Side-chain mutations in a minibinder against a Companilactobacillus colicin D immunity domain

This site asks a binder to cover exposed aromatic rings while accommodating the acidic side chains scattered among them, along a surface that runs from helices into a loop. The target is a colicin D immunity protein domain-containing protein from Companilactobacillus, possibly just one domain of it. The binder has 89 residues and meets it mainly through its first helix. All structures and outcomes here are computed, not measured, and real binding may differ.

Target sequence: MIINEVLNSEEINFLEEHISNVNYNRELTSDEFEDFYSKVEDLYTLQGFDESYDLNDIGKAAEPIIDKLAKY

Starting binder: NELIEKADMKINMAEERVLRDKIIEKLKEITKAHQAELAAQGVEGAEKAPVPPTEEEIQVLINIIIEVEELFERIREQVRALILEAESQ

Predicted structure:
């Protein structure tokens, strides 16, 4: 899986603001994809909610990305 | 076996989603309840108060983790058995 072929440029720009050390243009192994997926899930869980556990802007951006990645 | 490896990856991803969703939903329930109690006491800013879970509530969260892990271990066993049965035919 090549992330840039699955996600659009706005989604990739968002991820680049919050996650480091990801190659969006190279074919990922299954282990590399699973690791990337876990990083996006970490971003969602740890930064995606406000003090009342309602979605904030980070969570609203990350959730549809997770949904796209879960289908691969 | 490539099919088993693919199934393991998908099961791991599904477990992660289920666990995170259940923990967040429970934390939301806990936090809303604490915020409502503060509001009933007249505390200003109660609906935005970052109130941590109690030790008892943390134990409930731990039990959720255990239950999800037990569920997904049963799923892994069932999927592996189905794949091996299909390959023996």
């Amino acid at each position: 899986m090549i992330i840039n072929e699955v996600l659009n440029s706005e989604e990739i720009n968002f991820l680049e603001e919050h996650i480091s050390n990801v190659n969006y243009n190279r074919e990922l192994t299954s282990d590399e994809f699973e690791d990337f997926y876990s990083k996006v899930e970490d971003l969602y869980t740890l930064q995606g909610f406000d003090e009342s556990y309602d979605l904030n802007d980070i969570g609203k951006a990350a959730e549809p990305i997770i949904d796209k990645l879960a289908k691969y | 076996n490539e099919l088993i490896e693919k199934a393991d990856m998908k099961i791991n991803m599904a477990e992660e989603r289920v666990l995170r969703d259940k923990i967040i939903e429970k934390l939301k329930e806990i936090t809303k309840a604490h915020q409502a109690e503060l509001a009933a006491q007249g505390v200003e800013g109660a609906e935005k108060a970052p109130v941590p879970p109690t030790e008892e509530e943390i134990q409930v969260l731990i039990n959720i983790i255990i239950e999800v892990e037990e569920l997904f271990e049963r799923i892994r066993e069932q999927v592996r058995a189905l794949i091996l049965e299909a390959e023996s035919q």

Trial 1. The mutation is lysine 28 to glutamine. The binder's lysine lies against target Tyr53 and forms a salt bridge with Asp54. With this change, the complex is predicted to be less stable. Gln28 stays on Tyr53 and hydrogen bonds to its backbone, but that apparently does not repay the lost charge pair. The starting design remains the running best.

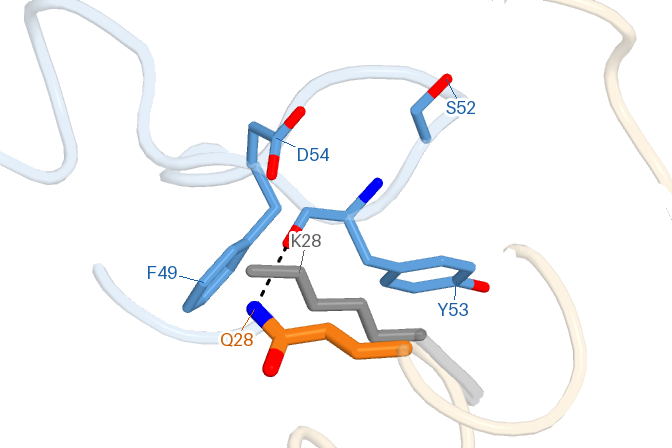
Lysine 28 to glutamine near target Ser52, Tyr53 and Asp54, with the old side chain gray, the new one orange and target residues blue. In every panel, a dashed line is a polar contact in that particular model; the discussion ignores those that don't recur across predictions.

Trial 2. Binder lysine 6, which only grazes the target's terminal Tyr72, goes to arginine. The variant shows better predicted binding. Arg6 hydrogen bonds to the Tyr72 backbone, probably helped by the reach of its guanidinium group. The mutation is carried forward.

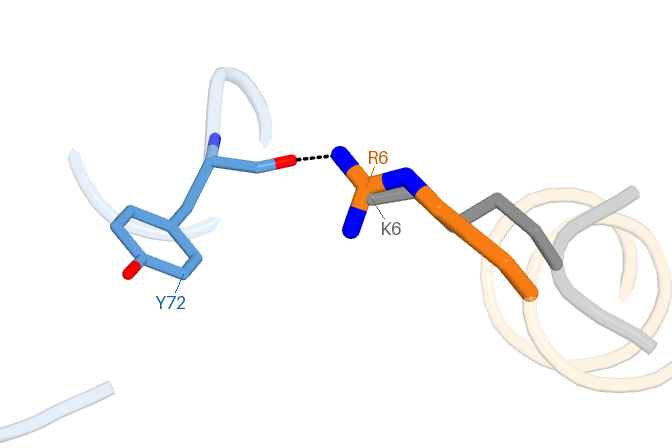
Lysine 6 to arginine near target Tyr72.

Trial 3. The mutation is isoleucine 24 to valine, where the binder rests on target Phe49 and Tyr53. In the model, the variant performs worse than the running best. Val24 keeps Phe49 but loses Tyr53, so a side chain one carbon smaller seems unable to span both rings.

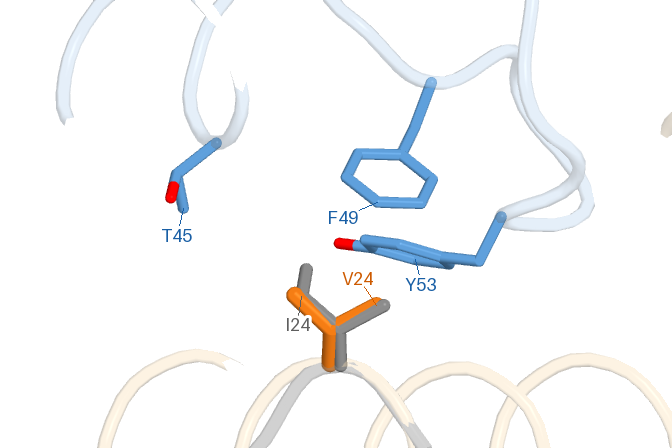
Isoleucine 24 to valine near target Thr45, Phe49 and Tyr53.

Trial 4. Lysine 28 to glutamine is tried with Arg6 present, again replacing the partner of target Tyr53 and Asp54. By the model's reckoning, the variant is a weaker binder than the running best. The backbone hydrogen bond appears and the salt bridge goes, as before. Binder Ile24 and Thr31 also leave Tyr53, suggesting that the lysine helps seat this stretch of helix.

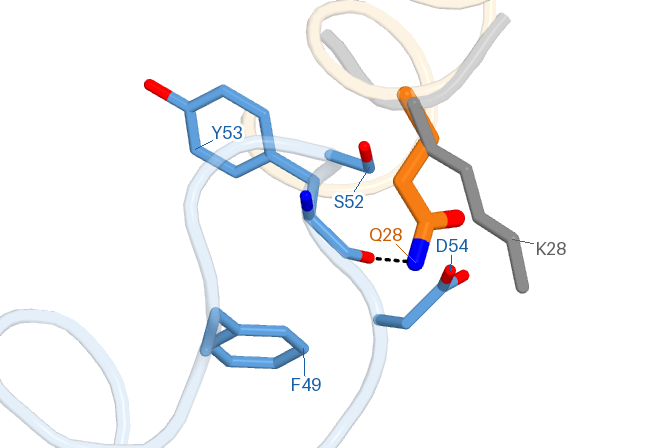
Lysine 28 to glutamine near target Phe49, Tyr53 and Asp54.

Trial 5. Binder isoleucine 24, in contact with target Phe49 and Tyr53, goes to leucine. Predicted binding holds about steady. Leu24 keeps both rings and adds target Thr45, to no clear benefit. Reaching both rings appears to matter more than where the side chain branches. The running best keeps Ile24.

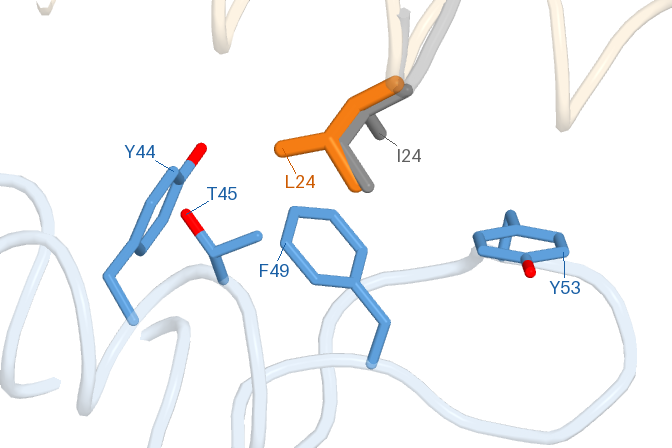
Isoleucine 24 to leucine near target Thr45, Phe49 and Tyr53.

Trial 6. The mutation is arginine 17 to valine. The binder's arginine leans on target Ile66 and pairs with Asp67. With valine here, the complex is expected to be much less stable. Val17 merely brushes target Tyr37 and Glu41, while binder Met9 and Asn12 lose contacts farther along the helix. A short, uncharged side chain cannot replace the link to Asp67, which likely anchors this region.

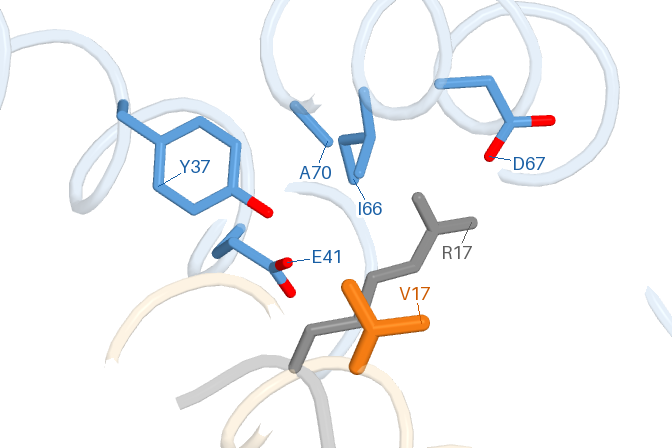
Arginine 17 to valine near target Tyr37, Glu41, Ile66 and Asp67.

Trial 7. Binder methionine 9, which covers target Ser30 and Phe33, goes to serine. The variant shows poorer predicted binding. Ser9 makes only a glancing contact with target Glu34, and binder Arg6 and Lys10 lose hydrogen bonds to the backbone of target Tyr72 and Ala70, respectively. Methionine's nonpolar bulk probably both shields Phe33 and steadies this end of the helix.

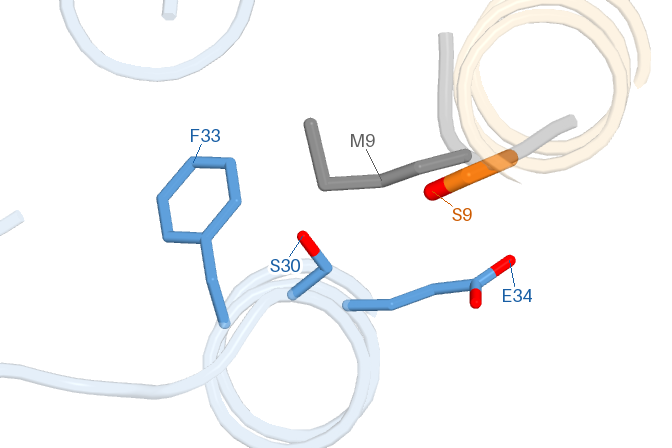
Methionine 9 to serine near target Ser30, Phe33 and Glu34.

Trial 8. The mutation is leucine 27 to valine, at another binder contact with target Tyr53. The modelled variant performs worse than the running best. Val27 still touches the ring, but binder Ile24 no longer does, and binder Arg20 loses its salt bridge to target Glu41. The shorter, beta-branched side chain may shift how the helix sits.

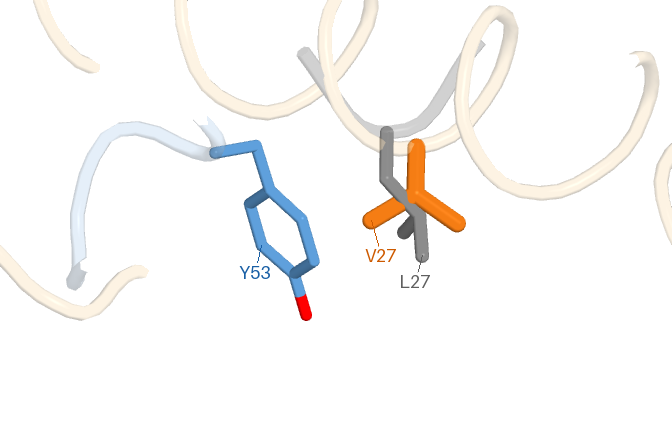
Leucine 27 to valine near target Tyr53.

Trial 9. Binder glutamate 16 goes to glutamine. The glutamate hydrogen bonds to target Ser38, touches Glu41 and lies close to Asp42. The model rates the variant a stronger binder than the running best. Gln16 keeps the Ser38 hydrogen bond and gives up the Glu41 contact. Its neutral amide likely relieves repulsion from these acidic neighbors. The mutation joins Arg6 in the running best.

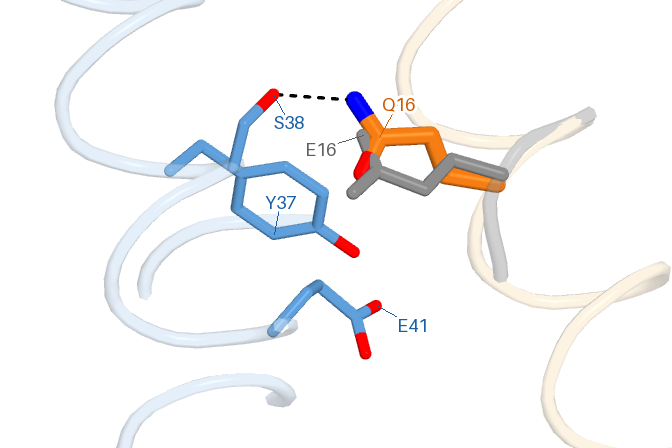
Glutamate 16 to glutamine near target Tyr37, Ser38 and Glu41.

Trial 10. Isoleucine 24 to valine is tried with Gln16 present, at the binder's contact with target Phe49 and Tyr53. Predicted binding weakens. Val24 again reaches only Phe49, and binder Arg20 shifts from target Glu41 toward Tyr44 and Thr45. The result supports a minimum size at this position.

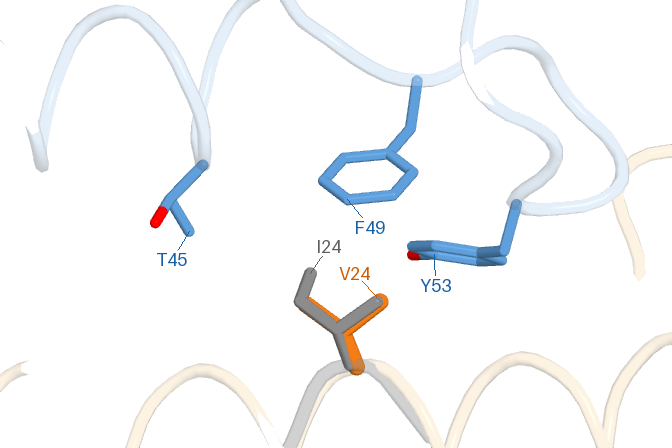
Isoleucine 24 to valine near target Thr45, Phe49 and Tyr53.

Trial 11. Lysine 28 to glutamine is also tried with Gln16 present, where the binder's lysine still meets target Tyr53 and Asp54. The complex is computed to be less stable. Gln28 once more trades the salt bridge for a backbone hydrogen bond, and binder Ile24 slips off Tyr53. The same result in different backgrounds points to the value of the charge.

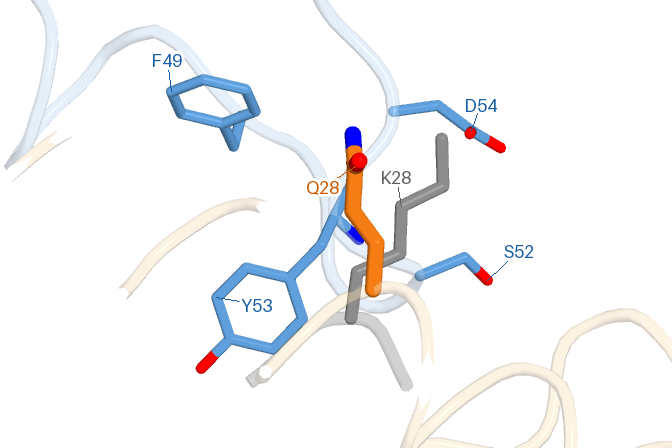
Lysine 28 to glutamine near target Ser52, Tyr53 and Asp54.

Trial 12. The mutation is arginine 20 to tyrosine. The binder's arginine lies along target Glu41, hydrogen bonds to its backbone and to Thr45, and pairs with Asp42. The variant shows far poorer predicted binding. Tyr20 touches Glu41 and Thr45 without those polar bonds, and binder Gln16 loses target Ser38. A neutral ring seems a poor substitute for a flexible cation among carboxylates.

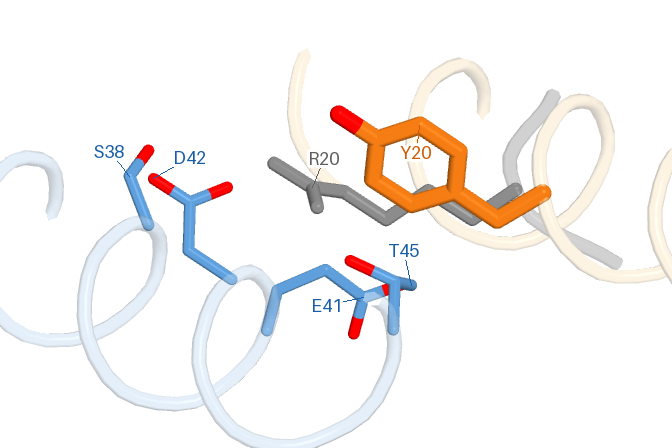
Arginine 20 to tyrosine near target Ser38, Glu41, Asp42 and Thr45.

Trial 13. Binder methionine 13, which sits on target Phe33 and Tyr37, goes to isoleucine. In the model, the variant performs better than the running best. Ile13 keeps both rings and adds target Ala70. Binder Arg17 gains hydrogen bonds to target Tyr37 and the Ile66 backbone, although binder Arg20 loses its salt bridge to Asp42. The compact, branched side chain may fill this hollow better while leaving Arg17 room to settle. The mutation is carried forward.

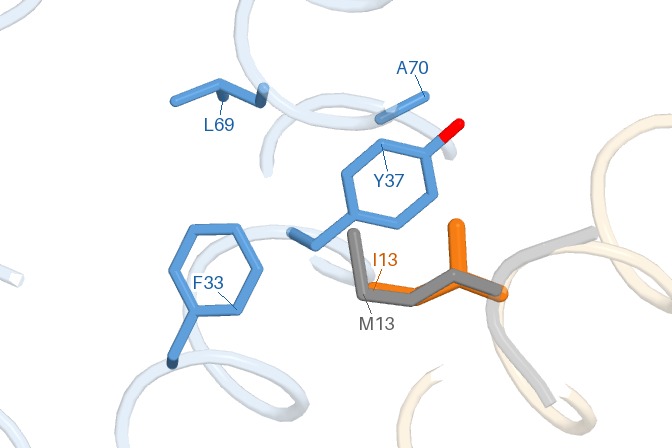
Methionine 13 to isoleucine near target Phe33, Tyr37 and Ala70.

Trial 14. The mutation is leucine 27 to tryptophan, where the binder rests against target Tyr53. By the model's reckoning, the variant is a far weaker binder than the running best. No reliable bound arrangement emerges, so contacts cannot explain the result. The indole may simply be too large, which, taken with valine, would suggest a narrow tolerance for size.

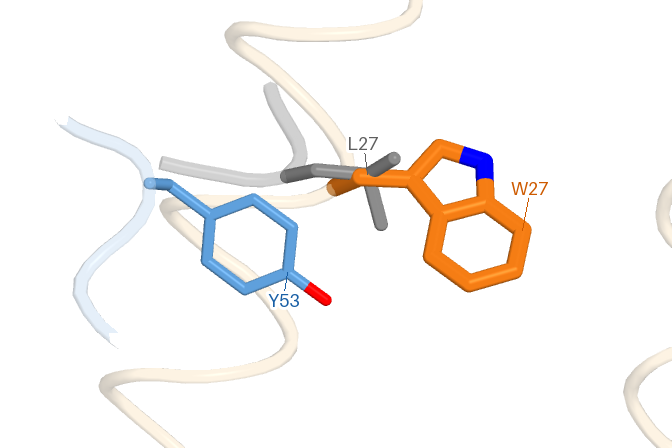
Leucine 27 to tryptophan near target Tyr53.

Trial 15. Binder lysine 28, the partner of target Tyr53 and Asp54, goes to glutamate. Predicted binding weakens sharply. Glu28 still touches Tyr53 but puts a negative charge beside Asp54, and binder Ile24 and Arg17 also lose contacts. The order of lysine, then glutamine, then glutamate fits a move from attraction through neutrality to repulsion.

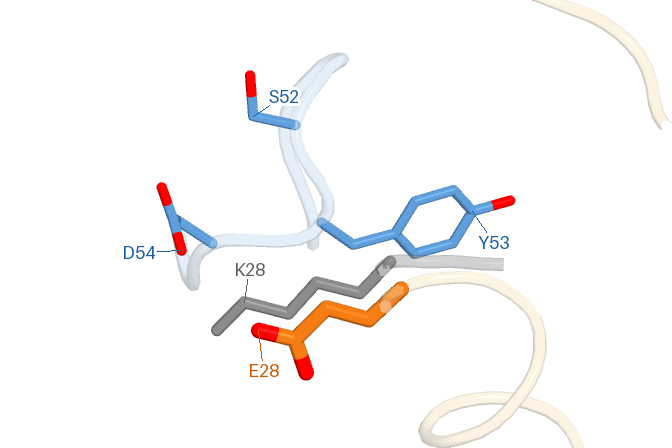
Lysine 28 to glutamate near target Ser52, Tyr53 and Asp54.

Trial 16. The mutation is arginine 20 to phenylalanine. The binder's arginine now lies against target Tyr44 and Thr45 and pairs with Glu41. With this change, the complex is predicted to be much less stable. Phe20 touches Tyr44, Thr45 and Phe49, but the salt bridge is gone, and binder Met9 and Lys10 lose their hold on the target. As with tyrosine, aromatic contact apparently cannot make up for the missing charge.

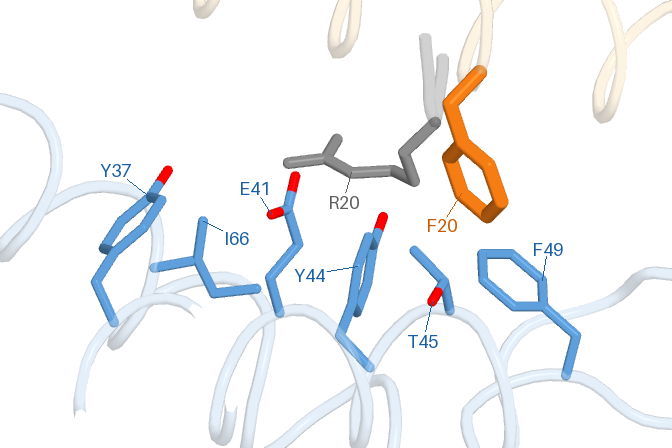
Arginine 20 to phenylalanine near target Glu41, Tyr44, Thr45 and Phe49.

The best design overall comes from trial 13 and carries lysine 6 to arginine, methionine 13 to isoleucine and glutamate 16 to glutamine. It is predicted to bind far better than the starting design, with a confidently modelled interface.

Final binder: NELIERADMKINIAEQRVLRDKIIEKLKEITKAHQAELAAQGVEGAEKAPVPPTEEEIQVLINIIIEVEELFERIREQVRALILEAESQ

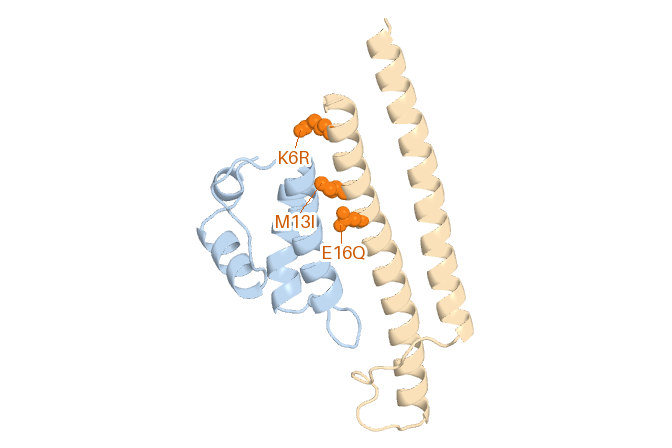
The final complex, with the target pale blue, the binder pale orange and the side chains that differ from the start shown as orange spheres.

For this target, the predictions favor a helix that combines closely fitting aliphatic side chains with well-placed positive charges. Binder Met9 and Ile13 cover target Phe33, with Ile13 also reaching Tyr37 and Ala70. Isoleucine or leucine at binder position 24 spans target Phe49 and Tyr53, and Leu27 adds to the cover on Tyr53. Binder Arg17, Arg20 and Lys28 pair with target Asp67, Glu41 and Asp54, respectively, while a neutral amide at position 16 suits target Ser38 and its acidic surroundings. Arginine is favored over lysine at binder position 6, although its hydrogen bond is not among the final model's contacts. Binder Lys10, Asn12, Thr31, Lys32, Gln35 and Glu47 also meet the target but are untested.

The predictions argue against shrinking binder positions 9, 24 or 27 and against glutamate at 16. They most strongly disfavor valine at 17, an aromatic ring at 20, tryptophan at 27 and a negative charge at 28.